Design review: a nanobody against the ribosomal processing protease Prp

A tyrosine on a strand of the target stands at the centre of this site, offering a binder both its ring and its backbone, with a helix running alongside. The target is the ribosomal processing cysteine protease Prp from Eubacteriales, and the binder is a 125-residue nanobody. Every structure and effect on binding here is a computed estimate, presumably reasonable but never measured.

Target sequence: MITIDIVRNKNNEIIGFTTSGHAYADEPGRDIVCAAVSMLTQTIVLGLYEVLEVKAAYSIKHGYLTCSIPEDISREKRQQVNILFETMVVGLKNIQENYCQYIDLHDKEV

Starting nanobody: QVQLQESGGGLVQPGGSLRLSCAASGFTFDEYSMSWVRQAPGEGREWVSYISLDGILKYYADSVKGRFTIARDNVKNTLYLLMDSLKSDDTAVYYCARIDGSRIVYPGEIPGDVWGQGTQVTVSS

This is the structural model for those sequences.
């Protein structure tokens, strides 16, 4: 089971996310669910740095990725980040629709 | 024990190329993100490049972007830095560093819990 936690502020804007766990594929290199989630979420982190020039706080290890952005970014950067993060959530929901027994997506306001 | 050992440094002319290697031992290499960090004489450490544990995320300091390539071989437990179009400003001791995956990395930090001893790169005519 891969657990994905989406963190939103009071304006319903995504300020961070965490992925943890494994989809429990039996053979190395055949865990397409883990690979899909890992590629999507890591691409979002790369997009923050390379495309939006937003320096996120992050931690990554096997079966774990967390990412959060600073609250003091400009309104323009916030809007760009929102597009990137909501796109990530769209992709995660799409994966979940095809692999619902392997993915638990939590989307909550803090 | 947990060790990182850099090699491949040397003297090279401007515009030249070098390939640095970092041999890892004593830990499960493919469970850790890695970075290259450099230190020029009389200066602080400067982050150079980062690669995630599975090789998906790669990014570079602006000073080296387009000229350096980070890579890893998780079968051989080796990290690489391919350096092209070298400039005199690239002269430094180059260190590989293992990144503690449970530590939050903040912008401007140089992450690393295990460091190698460094390899000297000198770019001069």
């Amino acid at each position: 089971m891969i657990t994905i936690d989406i963190v939103r502020n009071k304006n319903n804007e995504i300020i961070g996310f965490t992925t943890s766990g494994h989809a429990y594929a039996d053979e190395p290199g055949r865990d397409i669910v883990c690979a899909a989630v890992s590629m999507l979420t890591q691409t979002i982190v790369l997009g923050l740095y390379e495309v939006l020039e937003v320096k996120a706080a992050y931690s990554i290890k096997h079966g774990y990725l967390t990412c959060s952005i600073p609250e003091d970014i400009s309104r323009e950067k916030r809007q760009q980040v929102n597009i990137l993060f909501e796109t990530m959530v769209v992709g995660l929901k799409n994966i979940q629709e095809n692999y619902c027994q392997y993915i638990d997506l939590h989307d909550k306001e803090v | 024990q947990v060790q990182l050992q850099e090699s491949g440094g040397g003297l090279v002319q401007p515009g030249g190329s070098l390939r640095l290697s970092c041999a890892a031992s004593g830990f499960t290499f493919d469970e850790y993100s890695m970075s290259w960090v450099r230190q020029a004489p009389g200066e602080g450490r400067e982050w150079v490049s980062y690669i995630s544990l599975d090789g998906i995320l790669k990014y570079y300091a602006d000073s080296v972007k387009g000229r350096f390539t980070i890579a890893r071989d998780n079968v051989k437990n080796t990290l690489y830095l391919l350096m092209d179009s070298l400039k005199s400003d690239d002269t430094a001791v180059y260190y590989c560093a293992r990144i503690d995956g449970s530590r939050i990395v903040y912008p401007g930090e140089i992450p690393g819990d295990v460091w190698g001893q460094g390899t000297q790169v000198t770019v001069s005519s």

Numbering is sequential along each chain and follows no antibody scheme. At the start, the binder's CDR2 spans the target helix (M39, Q42, V45, L46) and the stretch from Y58 to H62. CDR3 follows target K55 to S59, and binder framework residue K65 forms a salt bridge with target E50. Each variant is built on the parent sequence, meaning the best design up to that point.

1. The predicted consequence of V to Y at position 105, in CDR3, is weakened binding. Binder V105 pairs backbone to backbone with target Y58 and rests against that residue. The variant cannot be placed reliably on the target, so it is only an inference that the larger ring crowds this pairing. Valine stays.

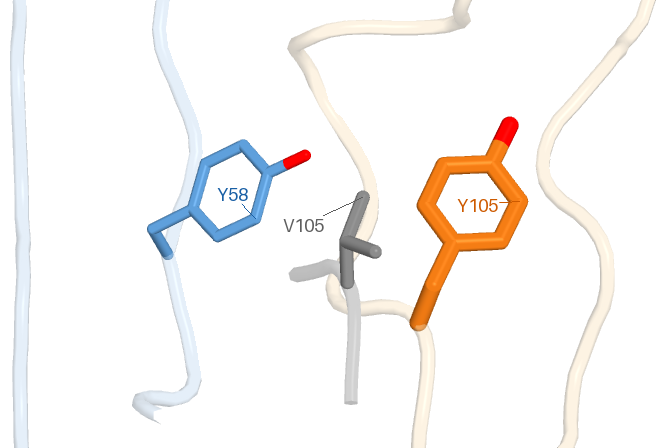
V to Y at position 105, overlaid on the parent pose near target Y58, with the old side chain gray, the new one orange and target residues blue. Throughout, dashed lines are the polar contacts of just the one model drawn; some don't hold up in repeat predictions, and the text doesn't count them.

2. Following S to D at position 33, in CDR1, the modelled complex is less stable. Binder S33 only grazes target I60, and the variant has no dependable binding mode. A charge beside that hydrophobic side chain may be costly to bury. Serine stays.

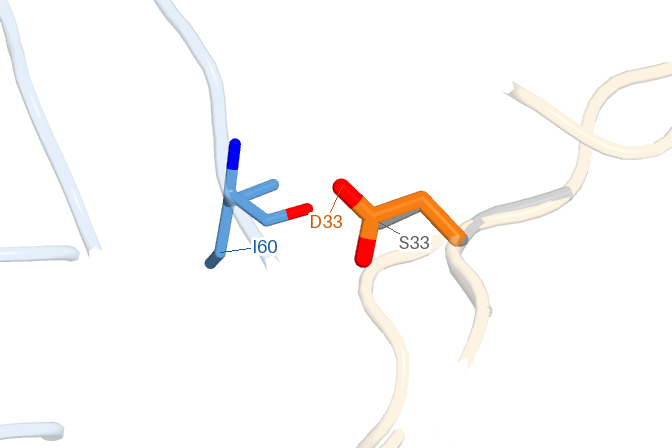
S to D at position 33, overlaid on the parent pose near target I60.

3. With Y to W at position 50 and D to Y at position 54 in CDR2, plus G to A at position 101 in CDR3, predicted binding is reduced. In the parent, these residues respectively lie against target Y58, hydrogen-bond to Q42 and make a backbone hydrogen bond to S59. All three swaps add bulk, but the variant's placement is uncertain and none can be singled out. All are dropped.

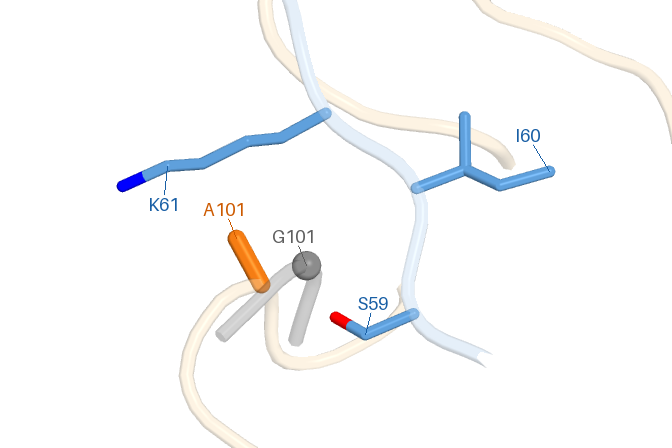
G to A at position 101, with target S59, I60 and K61.

4. The expected result of E to V at position 31, S to Y at position 33 and Y to T at position 106 is weaker binding. In CDR1, E31 brushes target K61 and H62, and S33 brushes I60, while Y106 in CDR3 leans on target A57. No trustworthy complex emerges to show which swap matters, and the parent sequence stands.

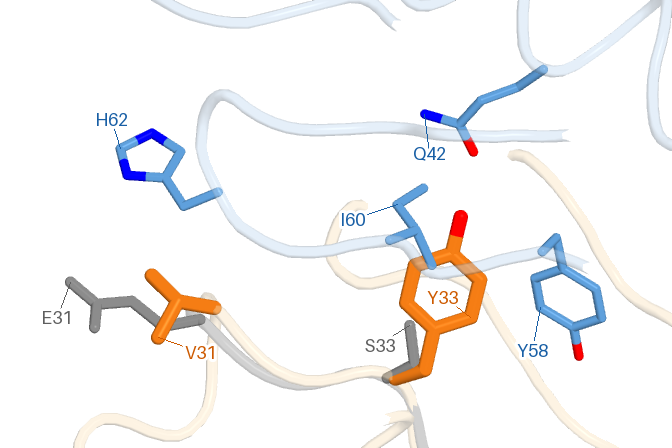
E to V at position 31 and S to Y at position 33, overlaid on the parent pose near target Q42, Y58, I60 and H62.

5. Following Y to F at position 50, L to Y at position 53 and P to L at position 107, the complex is predicted to be more stable. In CDR2, the ring at 50 shifts its contact from target Y58 to I60, while Y53 keeps the leucine's contacts with target I60, K61 and H62 and adds a hydrogen bond to S38. In CDR3, residue 107 moves from target K55 and A56 to Y49 and Y58. CDR1 also engages: E31 meets target H62 and pairs with its backbone, and S33 hydrogen-bonds to the backbone of target I60. The gain belongs to the swaps as a group, and all three enter the parent sequence.

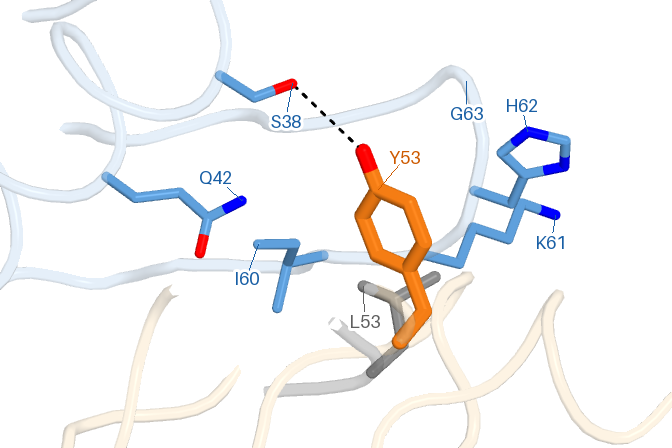
L to Y at position 53, with target S38, I60, K61 and H62.

6. The computed consequence of G to M at position 101 is greatly weakened binding. The backbone of this CDR3 glycine hydrogen-bonds to target S59, and the variant finds no convincing fit. Together with the alanine in variant 3, this suggests that the close approach to the strand leaves little room for a side chain. Glycine stays.

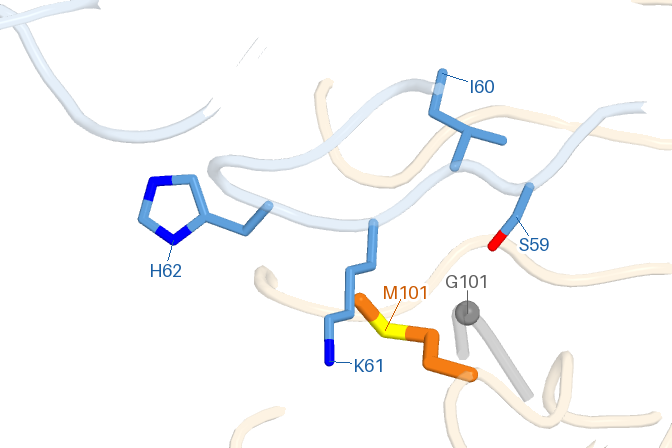
G to M at position 101, overlaid on the parent pose near target S59 to H62.

7. After Y to H at position 53, the modelled complex is far less stable. Binder Y53 covers target I60, K61 and H62 and hydrogen-bonds to S38. The smaller, more polar histidine may cover that surface poorly, although its contacts cannot be assigned. Tyrosine stays.

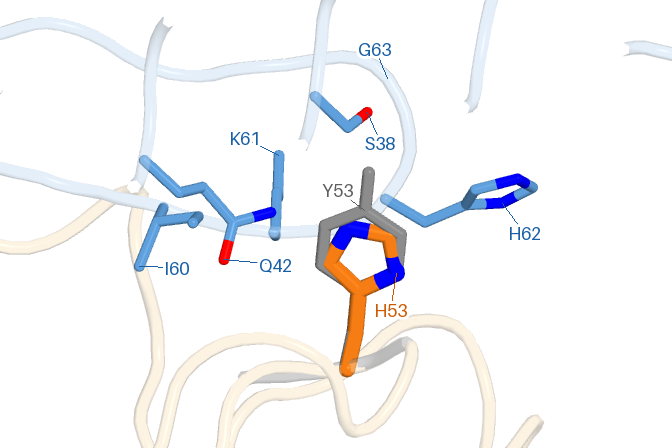
Y to H at position 53, overlaid on the parent pose near target S38, I60, K61 and H62.

8. Following E to H at position 31, I to W at position 56 and L to Y at position 57, predicted binding is sharply reduced. In the parent, E31 pairs with target H62. CDR2 residues I56 and L57 sit on the target helix at S38, M39, Q42 and L46, with a hydrogen bond from the L57 backbone to Q42. Large rings could overfill that space, but the variant's geometry is unresolved and the CDR1 swap may contribute. None is kept.

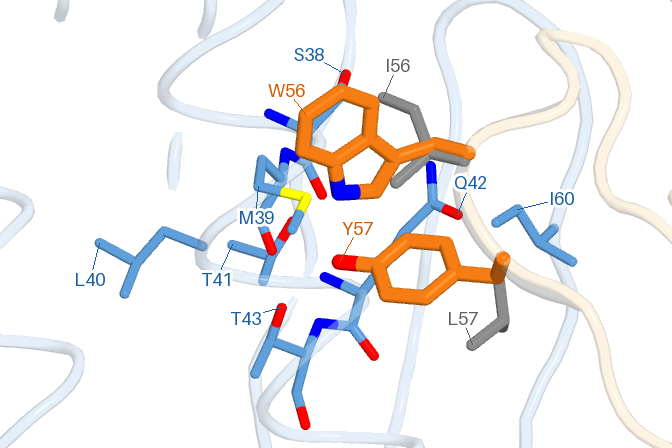
L to Y at position 57 and I to W at position 56, overlaid on the parent pose near target S38 to T43 and I60.

9. The predicted effect of I to E at position 104, in CDR3, is strengthened binding. Glutamate retains the isoleucine's contacts with target A57 and T66, reaches Y58 and hydrogen-bonds to T66. Its aliphatic stem probably preserves the packing while its polar tip suits the threonine. Elsewhere, the backbone of binder L107 gains a hydrogen bond to target Y49, and binder V105 stops packing against target Y58. E104 joins the parent sequence.

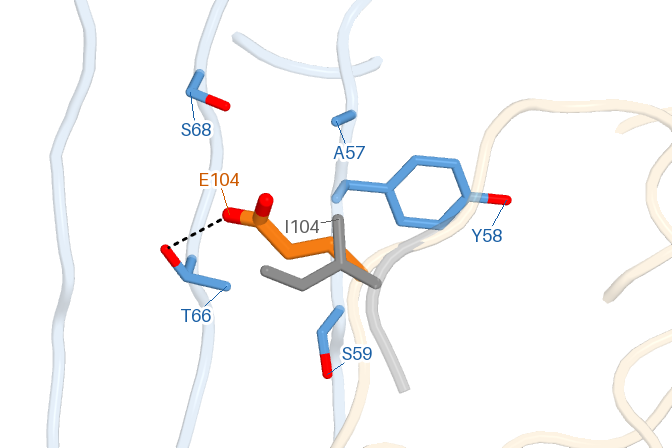
I to E at position 104, with target A57, Y58, T66 and S68.

10. Following S to W at position 33, the complex is expected to be much less stable. Binder S33 now hydrogen-bonds to the backbone of target I60, and the tryptophan variant has no credible placement. With aspartate and tyrosine also appearing in poorer variants, this position seems to suit a small, neutral side chain. Serine remains.

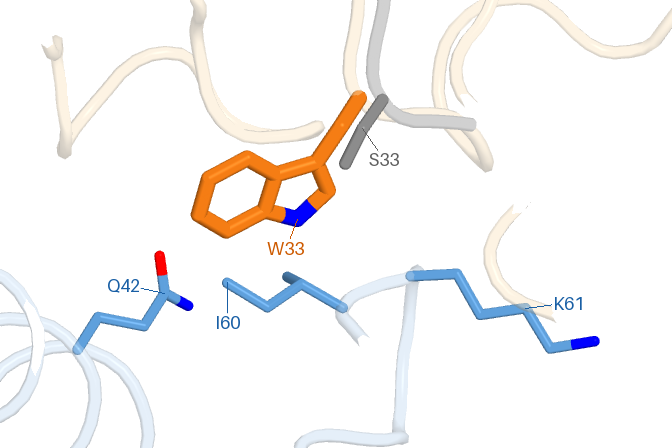
S to W at position 33, with target Q42, I60 and K61.

11. With Y to R at position 53, R to W at position 103 and Y to F at position 106, computed binding is greatly reduced. In the parent, Y53 lies over target I60 to H62, R103 skims target Y58 and S59, and Y106 covers target K55 to A57. The new arrangement is too uncertain to read. Losing Y53 is a plausible cause, given variant 7, but the CDR3 swaps are not tested alone. All are discarded.

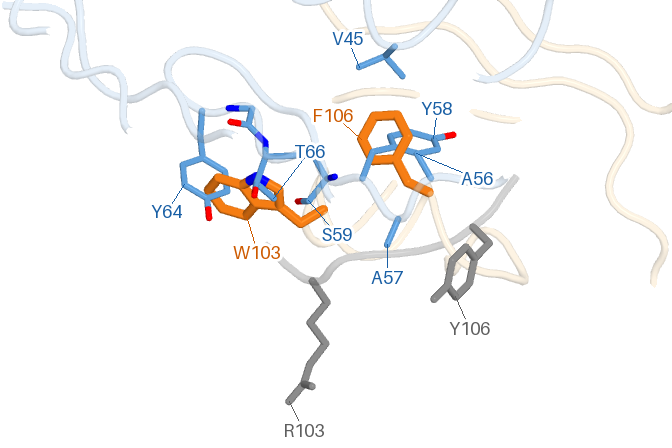
R to W at position 103 and Y to F at position 106, overlaid on the parent pose near target A56 to S59 and T66.

12. The modelled consequence of E to W at position 104 is weakened binding. Tryptophan keeps contact with target A57, Y58 and T66 and extends to C67 and S68, but gives up the hydrogen bond to T66. Binder V105 and L107 gain packing against target Y58, while binder S33 loses its hydrogen bond to target I60 and binder F50 its packing there. The broader coverage apparently does not repay these losses, and glutamate stays.

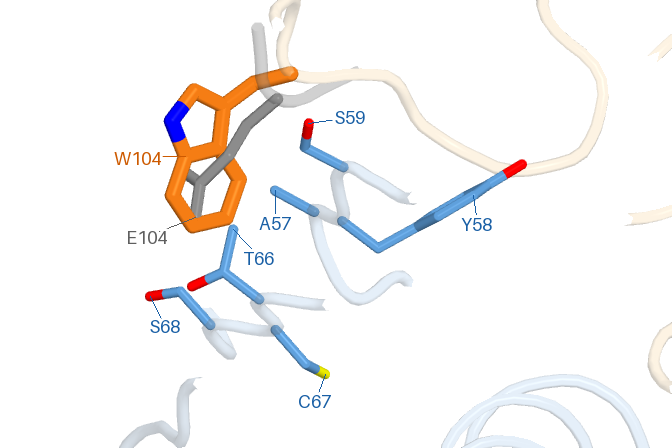
E to W at position 104, with target A57, Y58, T66, C67 and S68.

13. Following F to D at position 50, D to T at position 54 and L to W at position 107, the predicted complex is far less stable. Binder D50 trades packing against target Y58 and I60 for a hydrogen bond to Y58, and T54 keeps the bond to target Q42. Binder W107 touches target Y49, K55 and Y58, and the backbone bond to Y49 now comes from binder Y60 instead. CDR2 loses its contact with target S38 and hydrogen bonds from L57 to target Q42 and from Y59 to target V45. A charge on a hydrophobic patch and a looser hold on the helix may both count. No swap is retained.

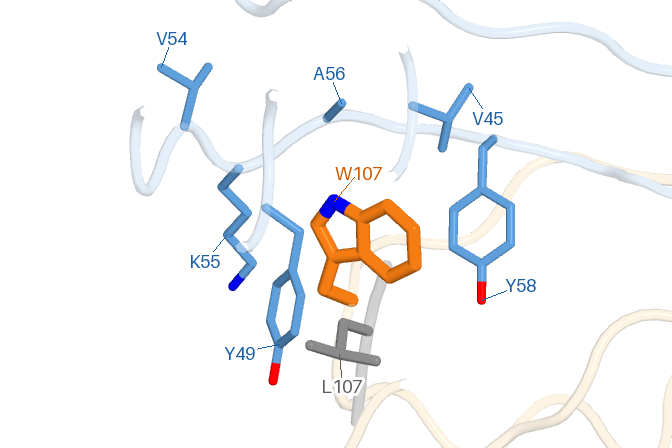
L to W at position 107, with target Y49, K55 and Y58.

14. After L to P at position 107, which restores the starting residue, predicted binding is enhanced. Proline lacks the leucine's backbone hydrogen bond to target Y49 but nestles against both Y49 and Y58. Binder Y59 and V105 also close onto target Y58, although Y59 gives up its bond to the backbone of target V45. Proline often stacks well on aromatic rings and may also steady CDR3. The parent sequence takes P107 and keeps F50, Y53 and E104.

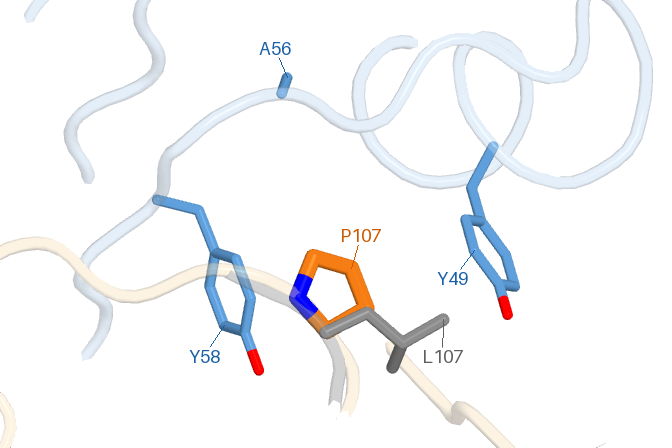
L to P at position 107, with target Y49, A56 and Y58.

15. The expected consequence of F to Y at position 50, S to D at position 102 and I to V at position 110 is much weaker binding. Binder Y50 touches target Y58 but no longer I60. In CDR3, D102 turns a glancing contact into a salt bridge with target K61, and residue 110 makes no lasting contact in either form. Binder Y59 regains its bond to target V45, but L57 loses packing against target Q42, and E104 loses its hydrogen bonds to target T66 and S68. The salt bridge does not rescue the combination, which is dropped.

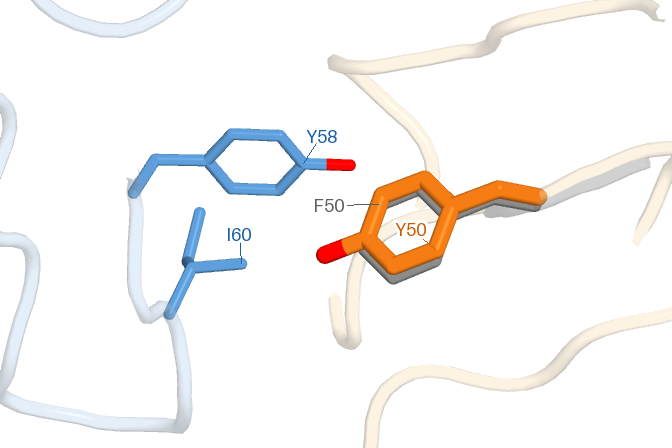
F to Y at position 50, with target Y58 and I60.

16. Following I to V at position 56, Y to F at position 59 and Y to W at position 106, the computed complex is less stable. The trimmed CDR2 side chains lose target S38 and L46 respectively, and binder W106 exchanges target K55 for P70. Binder D54 gains a hydrogen bond to target S38, while L57 stops packing against target Q42. Thinner coverage of the helix is a possible cause, though no swap is isolated. The parent sequence is unchanged.

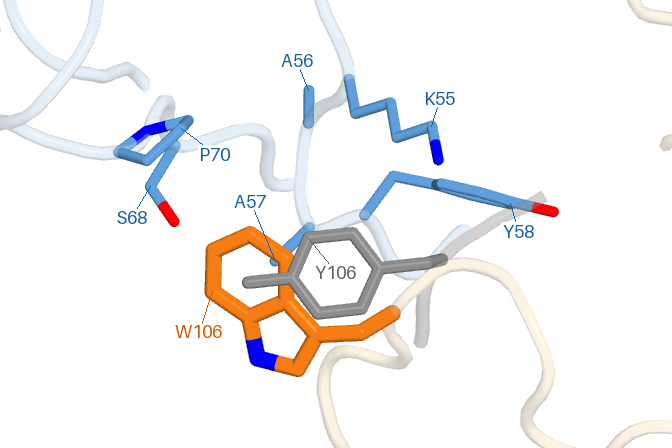
Y to W at position 106, with target K55, A56, A57 and P70.

17. With E to F at position 104, modelled binding is strongly reduced. Phenylalanine touches the same target residues, A57, Y58, T66 and S68, but its ring cannot hydrogen-bond to the last two. A new backbone bond from binder R103 to target S59 does not compensate. As with isoleucine and tryptophan, packing alone seems insufficient beside these hydroxyl-bearing residues. Glutamate remains.

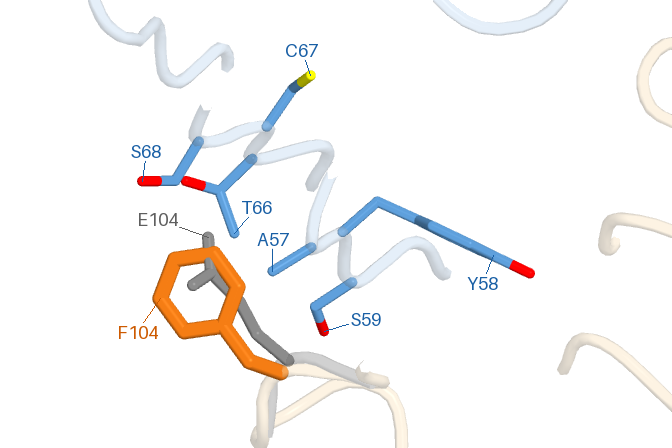
E to F at position 104, with target A57, Y58, T66 and S68.

18. The predicted result of Y to Q at position 53 is greatly weakened binding. In this parent, Y53 no longer bonds to target S38 but still lies across I60, K61 and H62. Glutamine replaces that packing with a hydrogen bond to the K61 backbone. Binder S33 also loses its bond to target I60, and L57 its contact with target Y58. The broad ring therefore appears to be what matters, and tyrosine is kept.

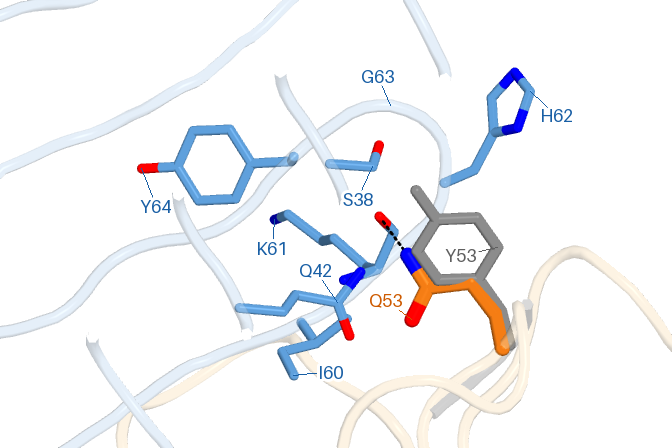
Y to Q at position 53, with target S38, I60, K61 and H62.

19. Following F to Y at position 50, now on its own, the complex is predicted to be far less stable. The ring keeps target Y58 and loses I60. Binder S52, L57 and Y106 lose packing against target I60, Y58 and K55 respectively, although binder Y59 regains its bond to target V45. The added hydroxyl probably fits this hydrophobic spot poorly and shifts its neighbours, which could also account for much of the loss in variant 15. Phenylalanine stays.

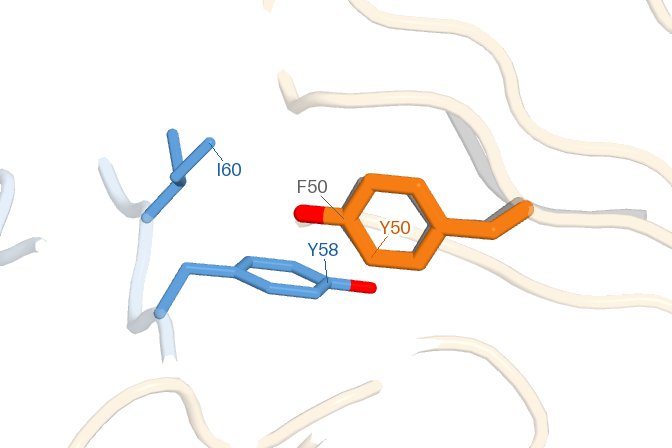
F to Y at position 50, beside target Y58 and I60.

The best design overall is variant 14: QVQLQESGGGLVQPGGSLRLSCAASGFTFDEYSMSWVRQAPGEGREWVSFISYDGILKYYADSVKGRFTIARDNVKNTLYLLMDSLKSDDTAVYYCARIDGSREVYPGEIPGDVWGQGTQVTVSS

It differs from the start by Y to F at position 50, L to Y at position 53 and I to E at position 104. It is predicted to bind far better than the starting nanobody, with moderate confidence in the modelled interface.

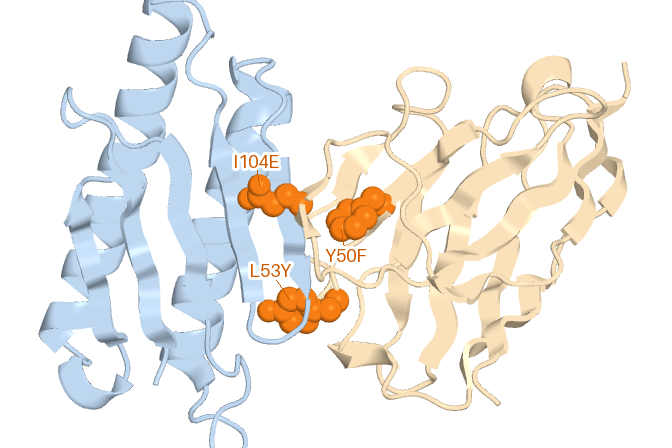
The final complex, with the target pale blue, the binder pale orange and side chains that differ from the start as orange spheres.

The predictions favor a binder that pairs with the target strand and surrounds its Y58 and I60 with closely fitting side chains. That means phenylalanine at binder position 50 against both residues, tyrosine at 53 over target I60 to H62, and proline at 107 against target Y49 and Y58. Position 104 prefers glutamate, which packs while hydrogen-bonding to target T66 and S68. Compact binder residues S33, G101 and V105 supply hydrogen bonds along the strand. On the helix, the favored design keeps polar S52 and D54 bonded to target Q42, I56, L57 and Y59 as hydrophobic cover, and K65 paired with target E50, though none of these is tested alone.

The predictions argue against added bulk at binder positions 33, 101 and 105, a negative charge at 33, a hydroxyl on the ring at 50, smaller polar residues at 53 and aromatic rings at 104. An extra contact is not expected to help much when it costs the packing around target I60 or the hydrogen bonds to T66 and S68.